The target was the endoribonuclease YbeY from an unclassified Planctomycetota: MTVGVHWEVDRPAGIDDASIARAATAALAFGGRAGAVVNVVLVDEPTLTRMHVELFDDPAPTDVITVDLGPGASAEEAASDVGPIAVDPFDELFPDDDGPDGELFVSIDRARDVAVERGVSLARETCLYVVHGALHLCGYDDNEPAERARMRAAERDVLRSLGYEDDPLPHDQD

The starting binder was an 81-residue minibinder: MSEEAKEYLEKAEKLEEIIPAFNVDEEFKKIALRLLRVYRFFVLITGKRFFSLRSFFRLFLRFYSSPDRRRIRSSSPRRRR

Structure prediction before any mutation:
Amino acid sequence: MTVGVHWEVDRPAGIDDASIARAATAALAFGGRAGAVVNVVLVDEPTLTRMHVELFDDPAPTDVITVDLGPGASAEEAASDVGPIAVDPFDELFPDDDGPDGELFVSIDRARDVAVERGVSLARETCLYVVHGALHLCGYDDNEPAERARMRAAERDVLRSLGYEDDPLPHDQD
Amino acid sequence: MSEEAKEYLEKAEKLEEIIPAFNVDEEFKKIALRLLRVYRFFVLITGKRFFSLRSFFRLFLRFYSSPDRRRIRSSSPRRRR
């Protein structure tokens, strides 16, 4: 299994680890990173806001924090940058272990609130956030309108493939 | 707390000491150090770790001269009210 699910709050009724793992897996396959090892961590809003402050100096609440730990630029560029300084001491401190390719920190509080507001299940809303974060790991973005439209279409397609109904309220401008 | 968690915390502390010396963007170092501290906080509360310190270190080694803020993102798939 390449997707781990970690609850840092009590897991609410109406959603289980398997649904979250399937959503991340489907999104990764859709986005061209099938088999990527990913952790999904469910947290409350205060915890995620604390991470937001620590990482970005921004006290506004956020819904998803995505950390891409996978391979970067070409091996030639990376090798050129790696050689001079740190390999030997770090090899002793950090024995070869299999780490994840990415981590998604997802606010269950936000998913709960929006699910009620929009009349969708908690499972669907949570999986939307998981799919959103996994698509970011695959290089999707949503800063520009065209990028955002592409992201929303991918989210819809992945959620449909998982058996979820379309959102009853269109939100192209989300 | 498990022995694995204790070893993680010791190694994370050493990584925090070394990261400032890397030739990468200073703002990215700041974010990376803060993320590492957040993970240490999670380990202290939960007794679990979520990522490999070797993989975390490889991230910095691959991008010495180039900031890569795309690697750590904050996003909201729904508008906040």
């Amino acid at each position: 299994m390449t997707v781990g699910v970690h609850w840092e709050v009590d897991r609410p009724a109406g959603i289980d680890d398997a649904s979250i793992a399937r959503a991340a897996t489907a999104a990764l396959a859709f986005g061209g990173r099938a088999g990527a090892v990913v952790n999904v961590v469910l947290v409350d809003e205060p915890t995620l806001t604390r991470m937001h402050v620590e990482l970005f100096d921004d006290p506004a609440p956020t819904d998803v924090i995505t950390v891409d730990l996978g391979p970067g630029a070409s091996a030639e560029e990376a090798a050129s940058d790696v050689g001079p300084i740190a390999v030997d001491p770090f090899d002793e401190l950090f024995p070869d272990d299999d780490g994840p390719d990415g981590e998604l920190f997802v606010s269950i509080d936000r998913a709960r609130d929006v699910a009620v507001e929009r009349g969708v299940s908690l499972a669907r809303e949570t999986c939307l956030y998981v799919v959103h974060g996994a698509l970011h790991l695959c290089g999707y973005d949503d800063n520009e309108p065209a990028e955002r439209a592409r992201m929303r279409a991918a989210e819809r397609d992945v959620l449909r493939s998982l058996g979820y109904e379309d959102d009853p309220l269109p939100h192209d401008q989300d | 707390m498990s022995e694995e968690a204790k070893e993680y915390l010791e190694k994370a502390e050493k990584l925090e000491e070394i990261i400032p010396a890397f030739n990468v963007d200073e703002e990215f170092k700041k974010i990376a150090l803060r993320l590492l501290r957040v993970y240490r906080f999670f380990v202290l509360i939960t007794g679990k770790r979520f990522f490999s310190l070797r993989s975390f270190f490889r991230l910095f080694l691959r991008f010495y001269s180039s900031p890569d803020r795309r690697r750590i993102r904050s996003s909201s798939p729904r508008r906040r009210r």

The site spanned several patches. The binder's second helix lay against target M51, E54, L55 and E103, while its first and third helices covered target F90 and F94. A short binder strand paired with target V64 and T66, leading into an arginine-rich tail near target E125, Y129 and H132. All complexes here were modeled, and the binding outcomes are predictions, not measurements.

The first design tried F41W/L59M/S65R/S74D, and predicted binding rose sharply over the starting binder. The larger ring of binder W41 kept target R50 and also reached T47. Binder D74 lost serine's hydrogen bond to target T62 but sat more closely against H52, despite the like charge of nearby D58. Binder M59 stayed on target L69, and binder R65 had no lasting partner. No substitution was isolated, and all four were carried forward.

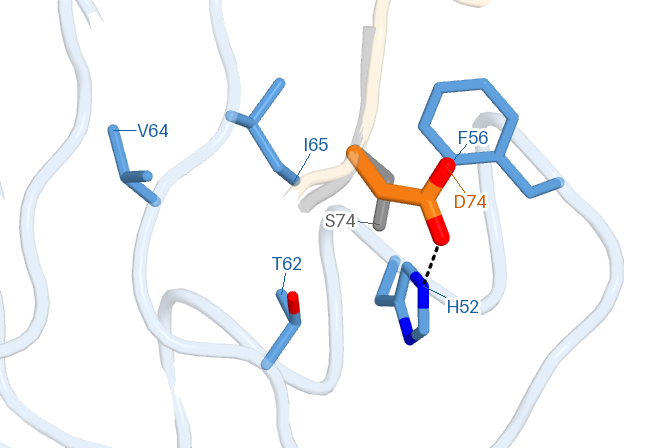
S74D near target H52, F56 and T62, with the old side chain gray, the new one orange and target residues blue. The close-ups each come from a single predicted structure, whose polar contacts are dashed; only those that persist from model to model count as bonds in the text.

With F50H/S75P, modeled binding deteriorated greatly versus the best design so far. Binder H50 gained contacts with target H6 and E8, but binder P75 gave up backbone hydrogen bonds to target T62 and V64. Proline's rigid ring may have fitted the strand poorly.

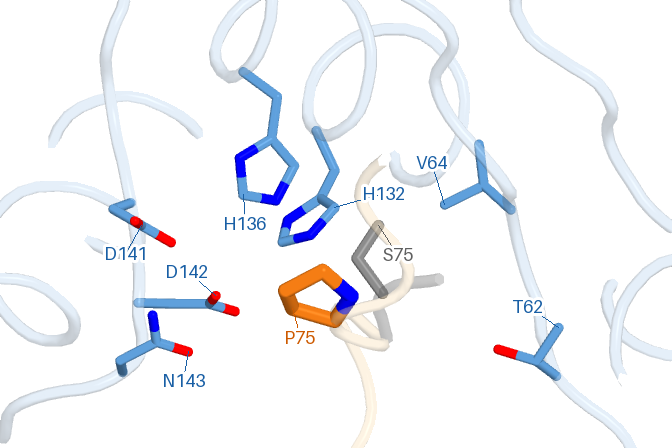
S75P near target T62, V64, H132 and H136.

Binding was evaluated for K11T/R54L, which hurt it badly in the prediction. Binder T11 no longer reached target F94. In the third helix, binder L54 still lay against target F94 and D97, but leucine could not reproduce arginine's salt bridge to target D91, and the hydrogen bonds went too.

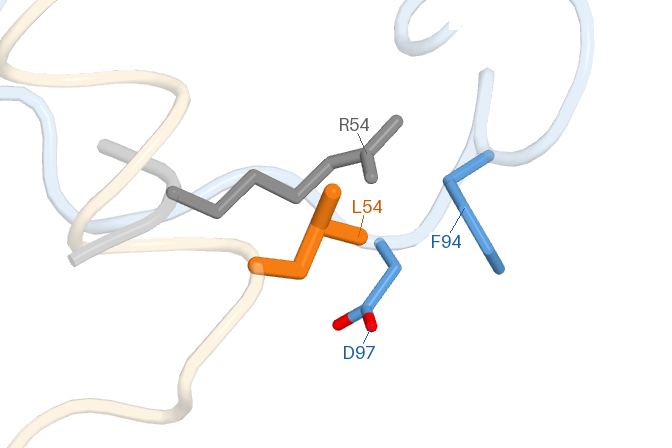
R54L near target F94 and D97, with the old binder laid onto the new pose.

The predicted grip of the L53I/R79M variant loosened considerably. Binder L53 had rested on target F94, whereas isoleucine only grazed D97. Binder position 79 made little contact either way. The binder shifted, perhaps because a beta-branched side chain suited its third helix less well.

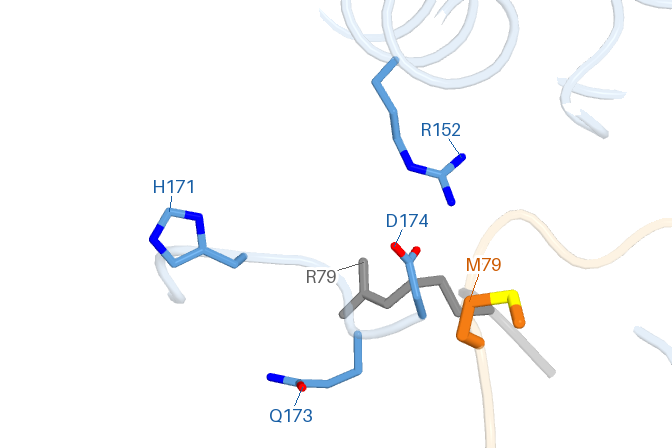
R79M near target R152, H171 and D174.

The next design tried L61Y/D74E; binding held about steady, per the model. Binder Y61 left target F90 and just brushed I85. The longer binder E74 stayed against target H52 and F56, moving its hydrogen bond from H52 to T62. Neither substitution was kept.

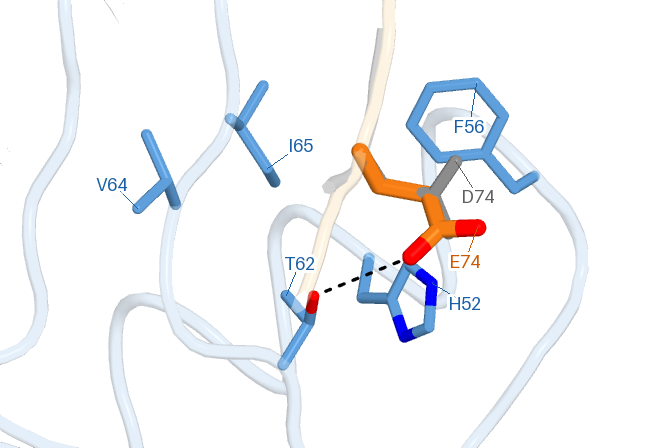
D74E near target H52, F56 and T62.

For Y39A/M59I/I72V/R78D, computed binding fell far below the best design so far. Binder A39 lacked the hydroxyl that had bonded to target E103. Reversing the charge at binder position 78 traded salt bridges with target E125 and D167 for pairing with R148, and the pose moved. Binder I59 and V72 retained hydrophobic contacts, so the polar losses seemed the likelier cause.

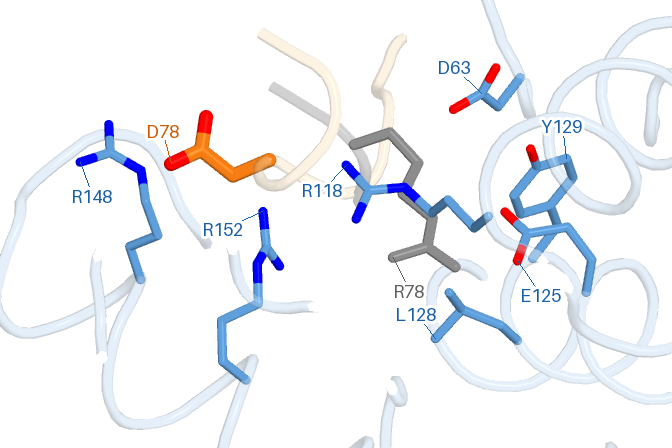
R78D near target R118, E125 and R148.

Evaluation of Y39A/F42L/P77G/R78K predicted that it hurt binding. The bond to target E103 vanished again, and binder L42 kept target M51 and F105 but lost E8. Binder G77 gave up proline's seat against target L128, Y129 and H132. In the altered pose, binder K78 found no stable partner, suggesting that positive charge alone was not enough.

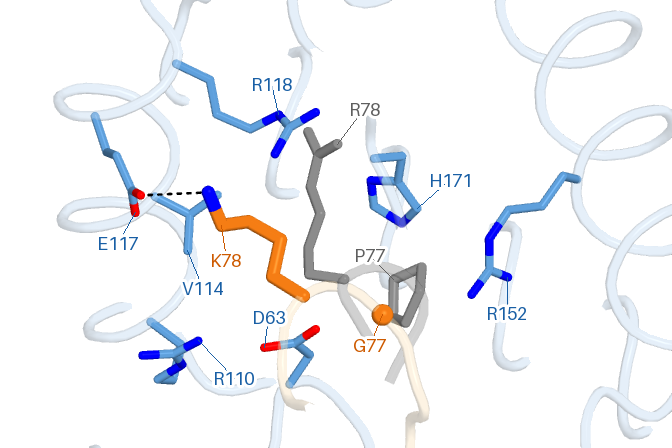
R78K and P77G near target D63, V114 and R118.

The modeled hold of R49M/R62V weakened markedly. Binder R49 had hydrogen-bonded to target H6 and paired with the carboxylate of E8, and neutral methionine did neither. The short binder V62 also lost arginine's contact with target P71. Either loss could have mattered.

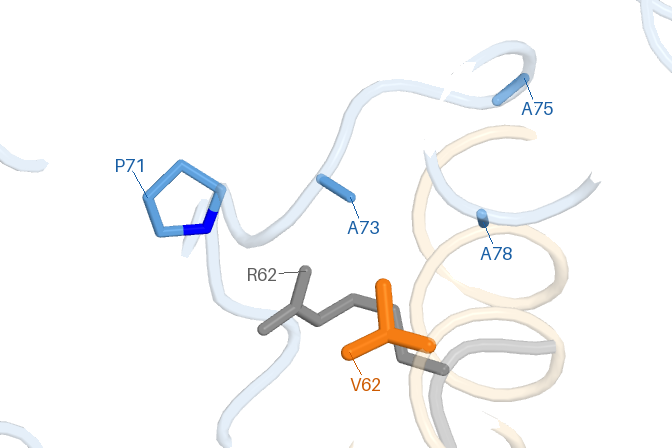
R62V near target P71 and A78.

When Y39A/R79K was tried, predicted binding dropped steeply. The binder could not be placed reliably, so no new contacts were available to explain the result. Binder Y39 had bonded to target E103 while binder R79 only skimmed target R152, making the missing tyrosine the more plausible cause.

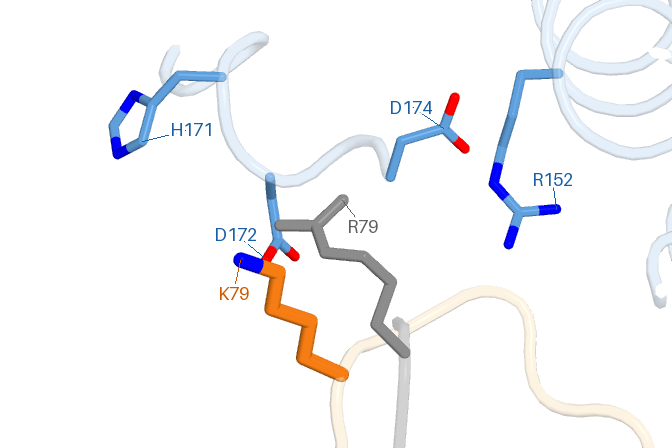
R79K near target R152, H171 and D174.

With K11V/Y39H/R54F/R80E, expected binding deteriorated severely. Binder H39 preserved the hydrogen bond to target E103, but binder V11 lost target F94. Like leucine earlier, binder F54 kept its packing without arginine's polar bonds, which this acidic patch appeared to prefer. Binder E80 had no consistent contact, and the pose changed.

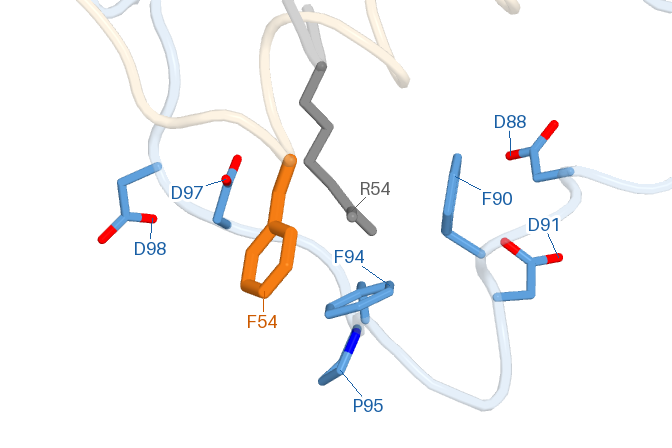
R54F near target D91, F94 and D97.

Binding was evaluated for R73T/S75Q, which neither helped nor hurt appreciably in the model and was not kept. Binder T73 retained backbone pairing with target T66 but lost the salt bridge to D141. Binder Q75 exchanged bonds to target T62, V64 and H132 for a bond to H136. Lost hydrogen bonds alone therefore seemed unlikely to explain the earlier proline result.

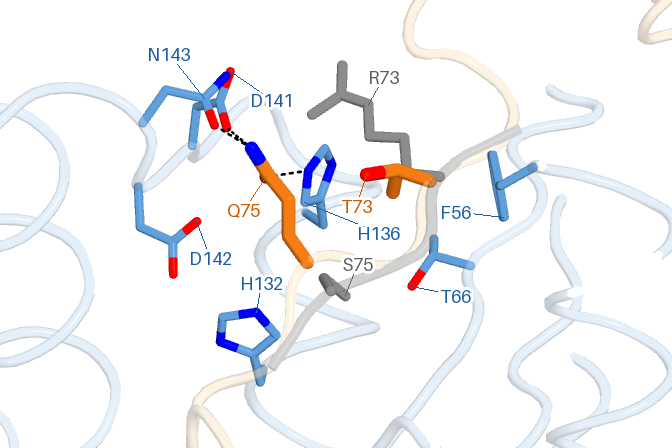
S75Q and R73T near target T66, H136 and D141.

The predicted grip of the I45K/S76D variant tightened. Binder I45 had made no regular contact, whereas the long, polar lysine hydrogen-bonded to target T47. Binder D76 lost serine's bond to target D63 and placed a like charge beside it, though binder P77 gained contact with target V64. The lysine offered the simpler explanation but was not tested alone. This became the best design so far.

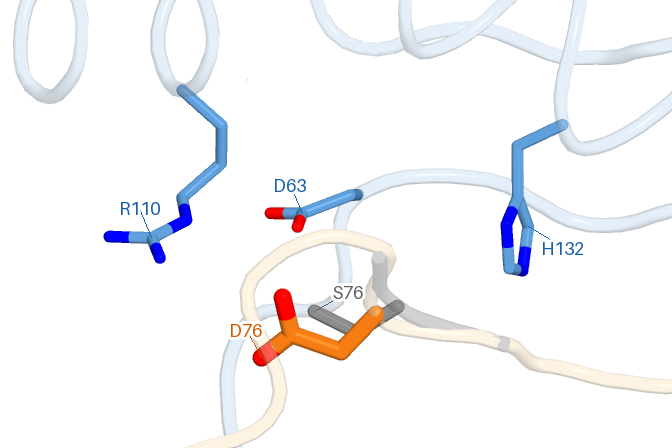
S76D near target D63, R110 and H132.

On that background, V24I/R65H/R71N/P77A lowered binding, per the model. Binder N71 kept backbone pairing with target D68 but lost the salt bridge, and binder H65 lost touch with target E76. Binder A77 no longer packed against target D63 and V64, while binder position 24 remained off the interface. These losses could not be weighed separately.

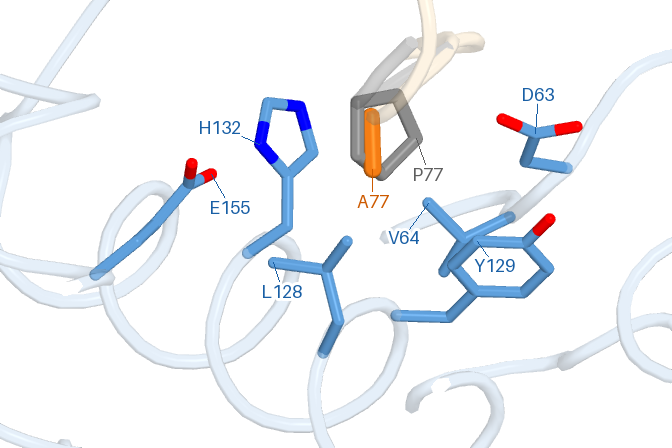
P77A near target D63, V64, Y129 and H132.

For A21Y/F51W/P77Y/R78H, computed binding was much poorer than in the best design so far. Binder Y21 lost target P84, and binder W51 moved from target V41 and F105 to L69 and E103. Binder Y77 gained a hydrogen bond to target E155. Binder H78 hydrogen-bonded to target E125 but lacked the salt bridges to E125 and D167, and the new contacts apparently did not compensate.

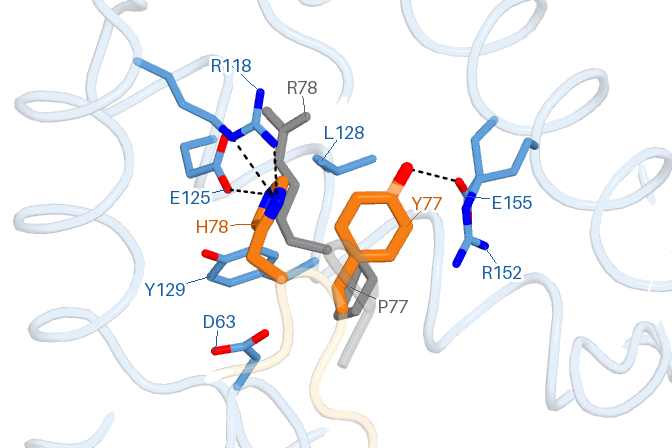
R78H and P77Y near target E125, Y129 and E155.

Evaluation of S75P/R80A predicted a large loss of binding. Binder P75 again gave up backbone pairing with target V64, consistent with proline distorting the strand. Binder A80 also lost arginine's salt bridge to target E117, so proline could not take all the blame.

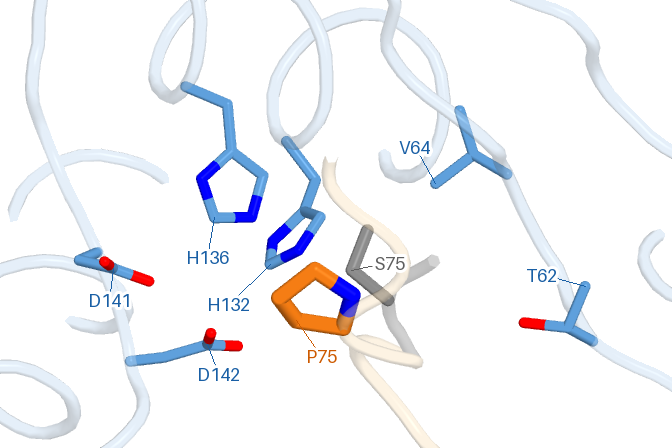
S75P near target V64, H132 and H136.

The modeled hold of S55A/R79P strengthened, and both substitutions were kept. Binder A55 stayed against target L69 and G99 without serine's hydrogen bond to P100. Binder P79 gave up bonds to target D142 and N143 but removed a positive charge near R148, while the backbone of binder R78 gained bonds to target D63 and R110. Alanine may have steadied the helix, or proline the tail.

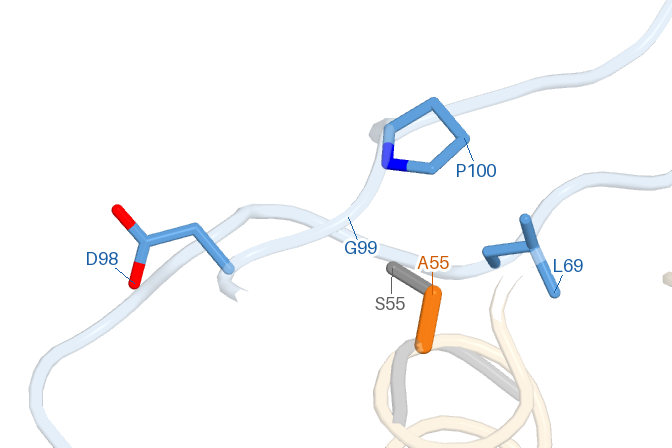
S55A near target L69, G99 and P100.

The best design overall carried F41W/I45K/S55A/L59M/S65R/S74D/S76D/R79P and was predicted to bind far better than the start, with a confidently modeled interface: MSEEAKEYLEKAEKLEEIIPAFNVDEEFKKIALRLLRVYRWFVLKTGKRFFSLRAFFRMFLRFYRSPDRRRIRDSDPRPRR

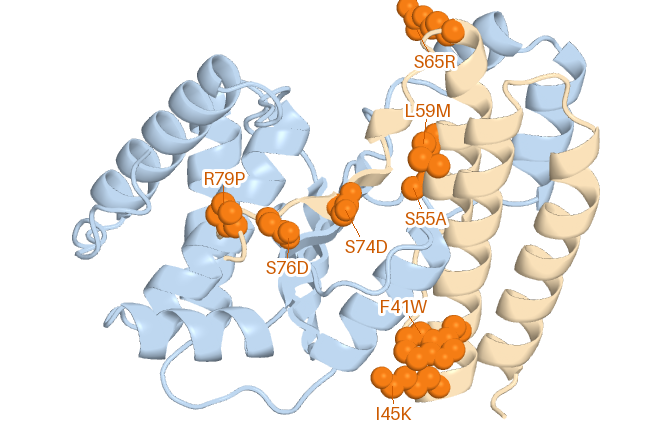
The final complex, with the target pale blue, the binder pale orange and side chains that differ from the start as orange spheres.

Overall, the predictions favored hydrophobic helix faces bordered by long, charged side chains, although substitutions always came in groups and individual roles remained inferences. Binder V38 and F42 covered target M51, binder L53 and K11 lay on target F94, and binder Y39 supplied a hydrogen bond to target E103. The favored designs also brought a large aromatic at binder position 41 and a lysine at 45 to target T47. Arginine was preferred at binder positions 49, 54, 71 and 78, all facing acidic parts of the target.

The favored strand kept its backbone paired with target T66 and accepted either acidic residue at binder position 74. The tail did best with D76 followed by prolines on both sides of R78. The predictions argued against proline at binder position 75, alanine at 39, hydrophobic replacements for R49 or R54, and every replacement tried for K11, P77 or R78.